# Side-chain requirements of a nanobody against a carbohydrate-binding protein

A protein surface made largely of loops rich in asparagine, glycine and tryptophan poses a mixed chemical problem. A binder must supply hydrogen-bond partners for the amides it takes away from water while also fitting around large, rigid aromatic rings. Such a site, on a carbohydrate-binding protein from a Bacillota bacterium, was the target of the nanobody examined here.

Target sequence: MQDVFVDGRIAVKPMPVYQGRRATVKYKGLLAQSGAQKVYMHVGYGQDWKNSTDIPMSYVGGQCWQTDVTIDGTDRLNFCFRDNGGNWDNNWGMNWAVEIL

Starting nanobody sequence: QVQLVESGGGSVQAGGSLRLSCVASGDTFSLKMMGWFRQAPGKEREGVAALIVSSGTTYYADSVKGRFTVSLDNAKNTVYLQMNSLKPEDTALYYCAAARSLLLRSRGLDSIDYWGQGTQVTVSA

A model of the two together, with the target as the first chain:
Amino acid sequence: MQDVFVDGRIAVKPMPVYQGRRATVKYKGLLAQSGAQKVYMHVGYGQDWKNSTDIPMSYVGGQCWQTDVTIDGTDRLNFCFRDNGGNWDNNWGMNWAVEIL
Amino acid sequence: QVQLVESGGGSVQAGGSLRLSCVASGDTFSLKMMGWFRQAPGKEREGVAALIVSSGTTYYADSVKGRFTVSLDNAKNTVYLQMNSLKPEDTALYYCAAARSLLLRSRGLDSIDYWGQGTQVTVSA
């Protein structure tokens, strides 16, 4: 399966994602580039980031972090990333979003 | 301390273009990220475009990709937003913003260090 990174930082598969199914997220953004020891994916659903949670990611080499996400909501999946030192990569406040079908 | 002053806003018809400018003054050597946000009436402030000062790398919101370009003139300490193919949904108050770190301290905007006063862009159908 082929990873397609948006602007070199984020890959989500499948795209769009489906309610009740899993998606794989890979991250090569600023936290990975700065050598973070731990990376978490911060996720939430819809405009209000409902049911938000932090998902620990696994380092998979090549300055890349990965996790699977079970899609437990509707509308859209919003996400950004943090480390264990209080640093956030929120895409300059734009965050990231994918449509949920 | 850094001051950011925007200019170049105005009214334009759909399909038109505008170029916003933001002049930074003060301790500009400390800035690592610069960019633009916007806020439409009744909506939350959202990121539009960002630039990493050291590399010139740029990022854009999906809604503006291919239409807007952010750039930096280091000699003038000025960041620009060229807005082409404008749509009514681009109507908003546009803010210049800058940060002293590539990484922020929260999911939101409260760790962005400097904001301009905003410049209004109005796009009529």

All structures were computed, and each effect reflects how a structure prediction model scored the interface rather than any measurement. Each mutant carried one substitution and was compared with the working design, the best sequence found up to that point. Residues are numbered sequentially along each chain, without an antibody numbering scheme.

In the starting model, the binder's third complementarity-determining region (CDR3) ran along the target loop from G86 to G93 and also reached the target's helical residues L30 and L31. Binder residues M33, F37, A50, A99 and I112 gathered around target W92.

## Around the target tryptophans

The first mutant, A99→W, replaced a CDR3 alanine that rested against target W92. It scored far below the working design and was discarded. The model could not place the mutant on the target with confidence, so no new contacts could be assigned. An indole ring probably needed much more room than the methyl group had occupied.

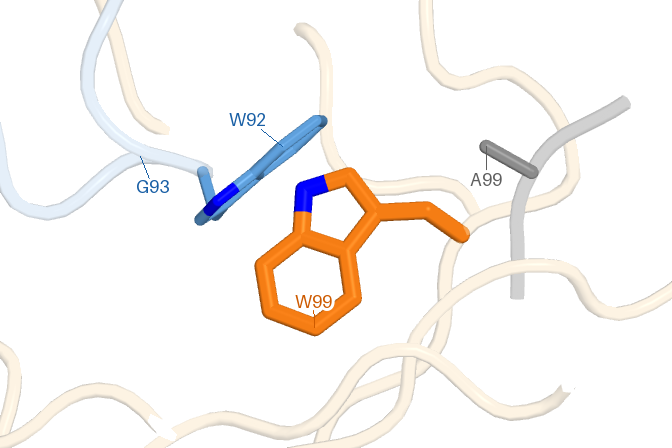
Binder substitution A99→W beside target W92 and G93, with the old side chain in gray, the new one in orange and target residues in blue. The close-ups each come from a single predicted structure, whose polar contacts are dashed; the text follows the consensus of the predictions, so the two can differ.

In CDR1, G35→F put a benzyl side chain where glycine had only grazed target W92. The substitution was predicted to weaken binding greatly, and glycine was kept. No reliable complex emerged. The ring may have crowded the tryptophan or disturbed the nanobody's own packing, since a light contact need not mean that there is space to fill.

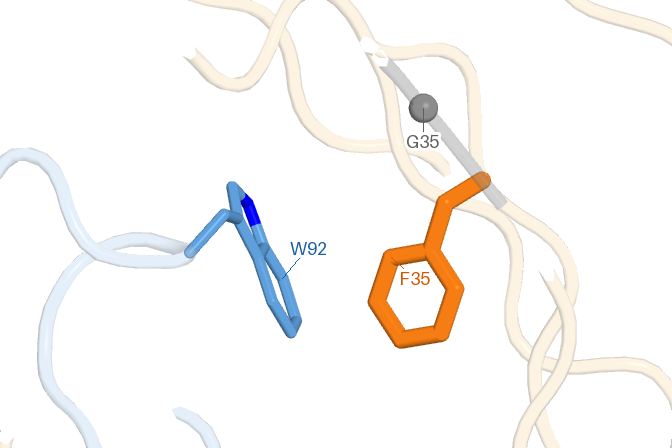
Binder substitution G35→F beside target W92.

Binder R107, in CDR3, lay against target W49, C80 and W88, and its backbone formed a hydrogen bond with target N90. R107→V was predicted to be severely damaging and was rejected. The docking geometry became uncertain. Arginine can lay its long chain and flat, charged tip against aromatic rings, which a short, branched valine presumably could not imitate.

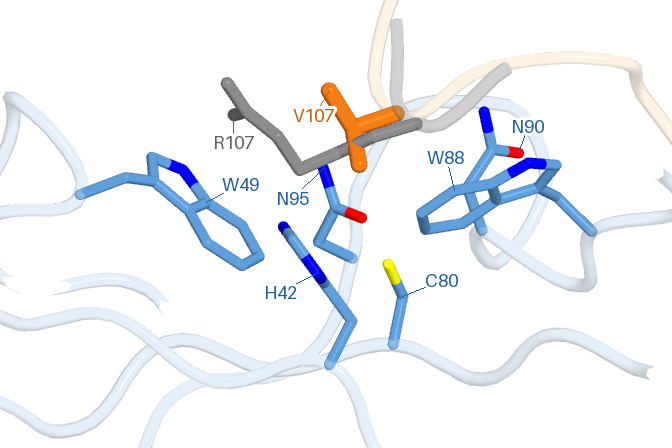
Binder substitution R107→V among target H42, W49, C80, W88, N90 and N95.

G35→D returned to the binder glycine at the edge of target W92. This mutant was inferior by the score, leaving the working design unchanged. It too lacked a dependable placement. Burying a carboxylate near an indole would probably be costly, although the results for aspartate and phenylalanine together suggested a simpler cause, a lack of room for either side chain.

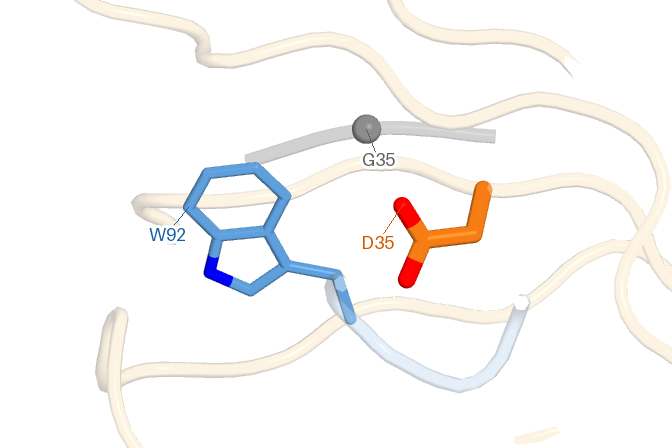
Binder substitution G35→D beside target W92.

R107→D reversed the charge of the binder residue that contacted target W49, C80 and W88. It was predicted to weaken binding, so arginine stayed. Aspartate retained the W88 contact and the backbone bond to target N90 but no longer reached W49 or C80. Binder S106 also lost its backbone bond to N90, and binder L103 its contact with target D89. Both replacements at position 107 were short, which pointed to reach as part of arginine's value.

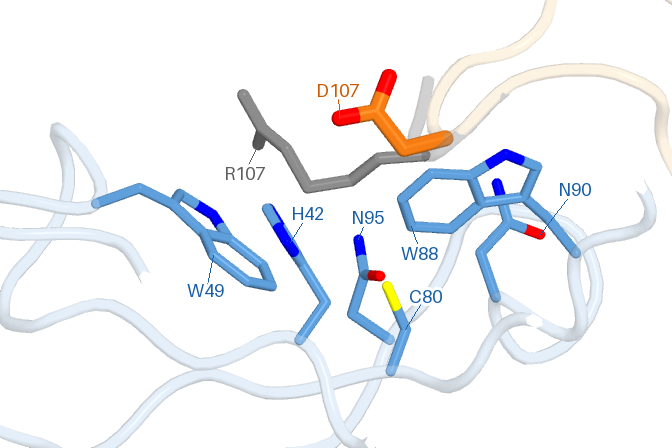
Binder substitution R107→D among target H42, W49, C80, W88, N90 and N95.

With A99→Y, a phenolic side chain replaced the binder methyl group touching target W92. The mutant scored below the working design and was set aside. Its position on the target could not be established. Tyrosine and tryptophan thus supported the same inference, that this position had too little space for an aromatic ring.

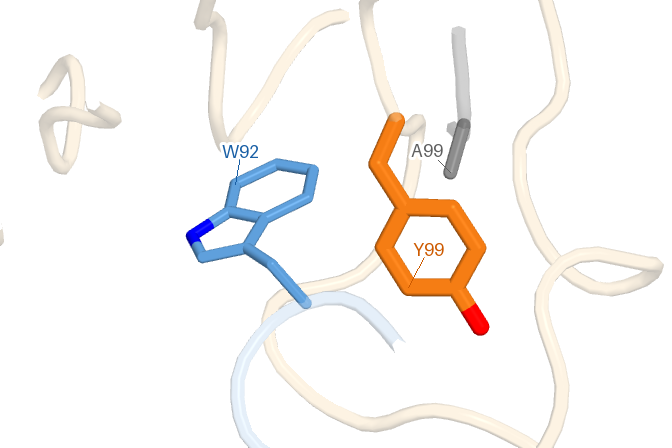
Binder substitution A99→Y beside target W92.

## The polar contacts and the rim around target W92

Binder R105, in CDR3, lay against target G86 and formed hydrogen bonds with that residue's backbone and with target N87. R105→I was predicted to be damaging and was not retained. Isoleucine merely brushed target G86 and W88. Target W92 gained a backbone hydrogen bond from binder A49 and a contact with binder A97 but lost binder A99, while binder L103 parted from target D89. The gains apparently did not make up for a side chain unable to donate hydrogen bonds.

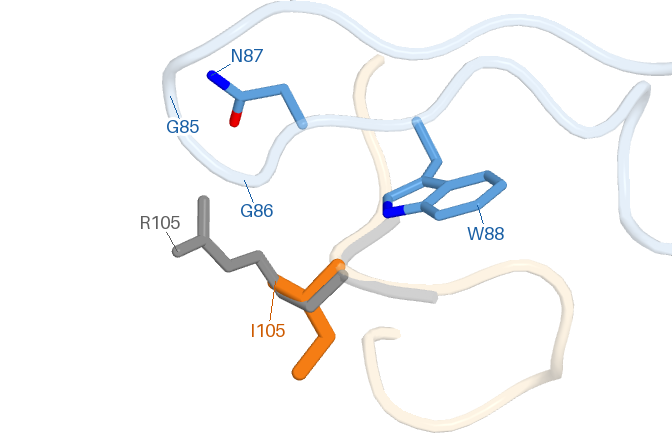
Binder substitution R105→I near target G85, G86, N87 and W88.

A97→I enlarged a CDR3 residue that made only marginal contact with target W92. The mutant scored below the working design and was dropped. Despite its size, isoleucine found no consistent partner on the target. Binder I52 now touched W92, but binder A99 no longer did, and binder L103 lost target D89. The added bulk may have shifted the tryptophan's neighbours.

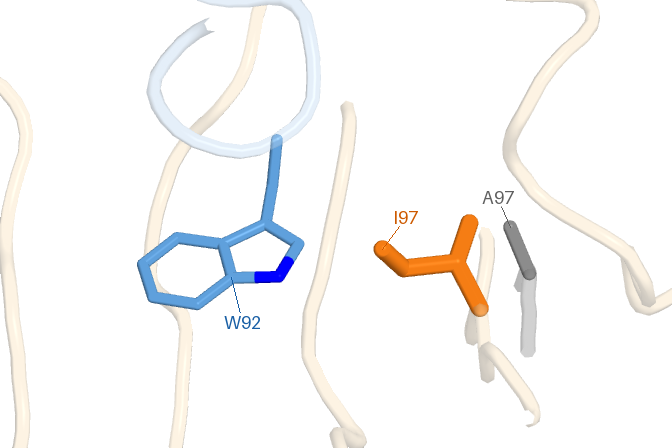
Binder substitution A97→I beside target W92.

Farther along CDR3, I112→T made a residue that leaned on target W92 smaller and more polar. Weaker binding was predicted, and isoleucine remained. Threonine scarcely reached the ring, and the contact between binder L103 and target D89 disappeared, although binder A49 gained a backbone bond to W92. Loss of nonpolar cover over the indole was a likely cause.

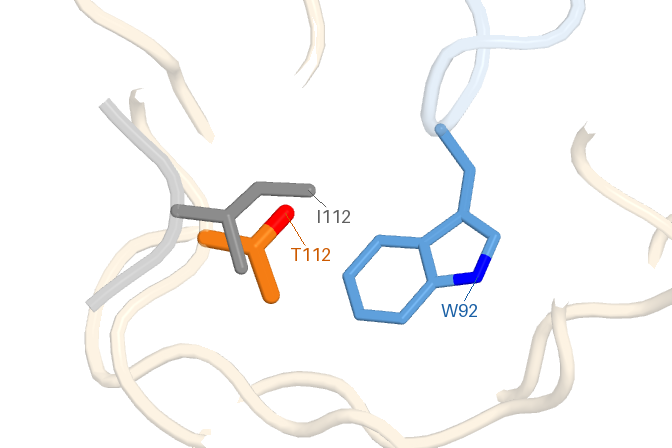
Binder substitution I112→T beside target W92.

In CDR2, Y59 spanned target D7 and R9. The Y59→P mutant was inferior by the score and was not carried forward. Proline kept only the R9 contact. Elsewhere, binder A97 met target W92 and binder R105 added a backbone bond to target W88, while binder L103 lost target D89. Proline offered less surface and, lacking a backbone NH, may also have disturbed the local fold.

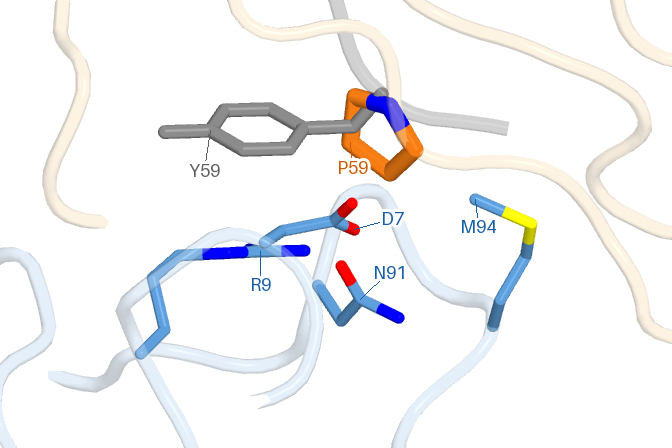
Binder substitution Y59→P near target D7, R9, N91 and M94.

R105→Y exchanged the binder arginine bonded to target G86 and N87 for a polar aromatic residue. This was predicted to weaken binding, and the working design stood. Tyrosine only skimmed target G86 and W88, and the surrounding contacts rearranged just as they had with isoleucine. That two dissimilar residues behaved alike suggested that arginine's hydrogen bonds mattered more than bulk.

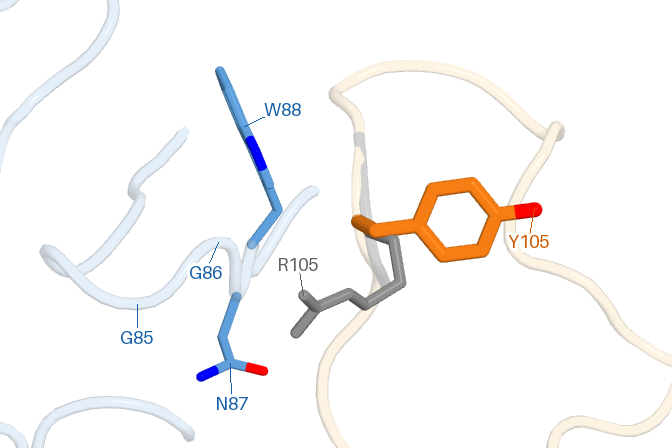
Binder substitution R105→Y near target G85, G86, N87 and W88.

M33→I introduced a branched side chain in CDR1, where methionine adjoined target W92. The substitution was predicted to be tolerated, with essentially no change in score, and the working design kept methionine. Isoleucine preserved the W92 contact. Either hydrophobic residue, the two being similar in size, seemed able to serve here.

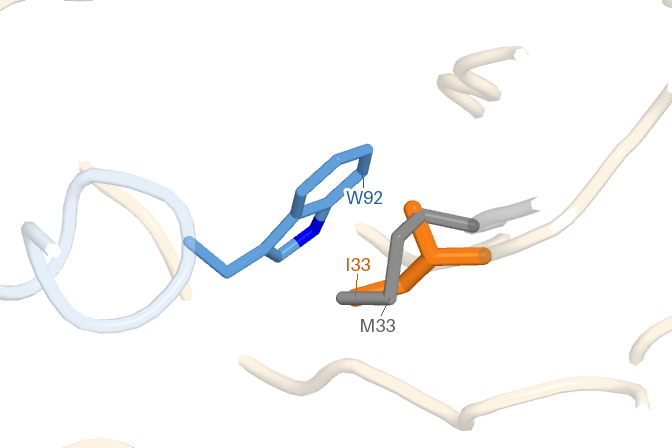
Binder substitution M33→I beside target W92.

## Between the target helix and loop

Binder L103, in CDR3, bridged L30 and L31 of the target helix and N87 and D89 of the target loop. L103→F was predicted to strengthen binding greatly, and this mutant became the working design. Phenylalanine contacted target L30, L31, S34, N87 and W88. In addition, binder I52 reached target L30, and binder R105 formed a backbone hydrogen bond with target W88. The broad, nonpolar ring probably filled the space between helix and loop more completely, helping its neighbours to settle.

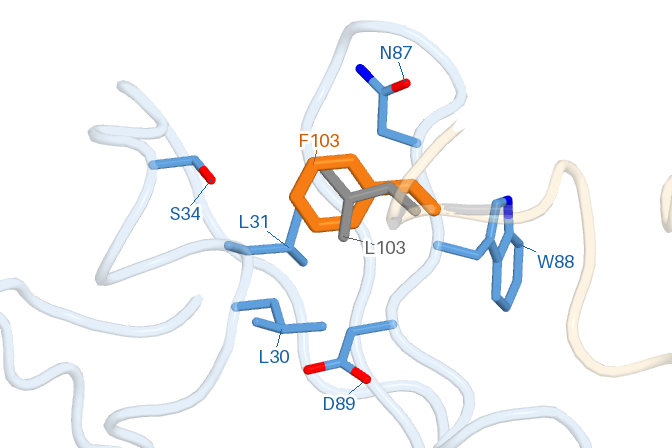
Binder substitution L103→F among target L30, L31, S34, N87, W88 and D89.

F103→S replaced that ring, which touched target L30, L31, S34, N87 and W88, with a small polar side chain. The mutant scored far below the new working design and was rejected. Serine contacted only N87, and binder R105 lost its hydrogen bonds to target G86 and N87. Packing at position 103 therefore appeared to support the polar interactions nearby.

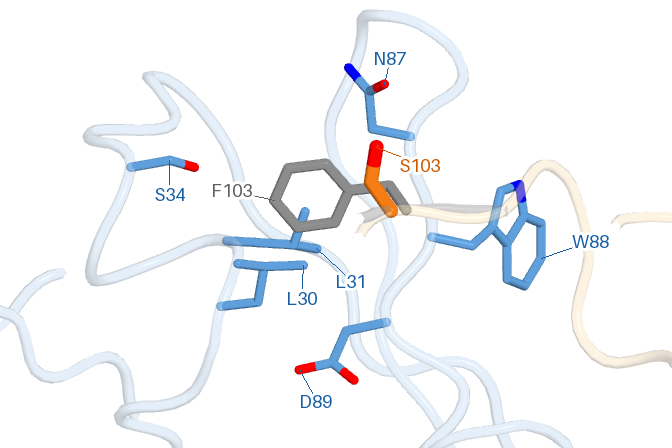
Binder substitution F103→S among target L30, L31, S34, N87, W88 and D89.

F103→Y added just a hydroxyl group to the binder ring lying between the target's leucines and its loop. The change was predicted to be severely damaging, so phenylalanine stayed. Tyrosine still met target L30, L31 and N87 and formed a hydrogen bond with target S34, but it lost the contact with target W88. The hydroxyl may have displaced the ring, or cost more to remove from water than the new bond repaid.

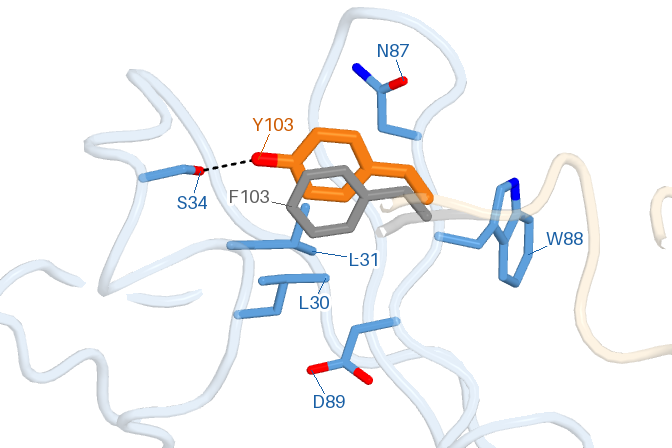
Binder substitution F103→Y among target L30, L31, S34, N87, W88 and D89.

F103→Q put a flexible amide in place of the phenyl ring spanning the same helix and loop residues. It was far inferior by the score and was discarded. Glutamine touched target L31 and N87 and bonded to target S34. Binder A49 gained a backbone bond to target W92, but binder I52 lost target L30, and binder R105 lost its bonds to target G86 and N87. All three polar replacements, whatever their size, were consistent with a preference for a large nonpolar group.

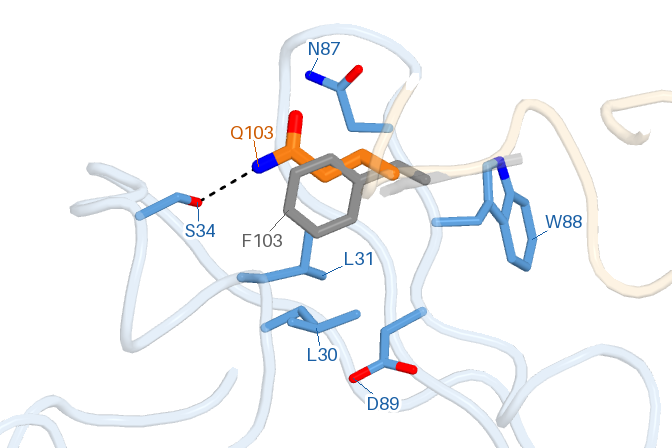
Binder substitution F103→Q among target L30, L31, S34, N87, W88 and D89.

## The edge near target G93

L109→F altered a CDR3 leucine that sat against target G93. The substitution was predicted to be advantageous and entered the working design. Phenylalanine made only glancing contact with G93, so the contacts did not explain the gain. An effect on the conformation of CDR3 was possible but untested.

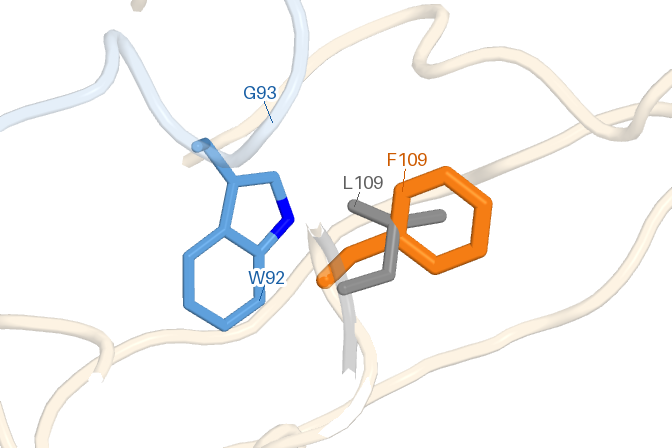
Binder substitution L109→F near target W92 and G93.

## The interface as a whole

The best design combined L103→F with L109→F and scored far above the starting nanobody.

Final nanobody sequence: QVQLVESGGGSVQAGGSLRLSCVASGDTFSLKMMGWFRQAPGKEREGVAALIVSSGTTYYADSVKGRFTVSLDNAKNTVYLQMNSLKPEDTALYYCAAARSLFLRSRGFDSIDYWGQGTQVTVSA

Its interface was predicted with confidence. The backbones of binder L104 and R105 formed hydrogen bonds with target W88, and those of binder S106, R107 and G108 with target N90. Binder R107 also lay against target H42, W49 and W88, with a hydrogen bond to H42 and a backbone bond to target N95.

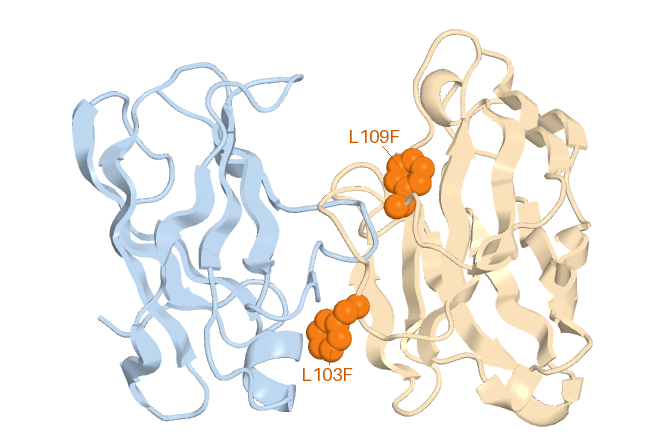
The whole final complex, with the target in pale blue, the binder in pale orange and the side chains that differ from the start as orange spheres.

Overall, the predictions favored a binder whose CDR3 backbone followed target W88 and N90, with phenylalanine at position 103 filling the space beside target L30 and L31. They favored arginine at binder position 105 for its bonds to target G86 and N87, and at 107 for its reach across the aromatic residues. Tyrosine was preferred to proline at binder position 59 and, for unclear reasons, phenylalanine to leucine at 109. Around target W92, the preferred binder residues were small at 35, 97 and 99 and hydrophobic at 112, with either methionine or isoleucine at 33. The changes to avoid, by these predictions, were enlarging those small residues, giving up either arginine, and introducing polarity at 112 or 103, even where it offered a new hydrogen bond.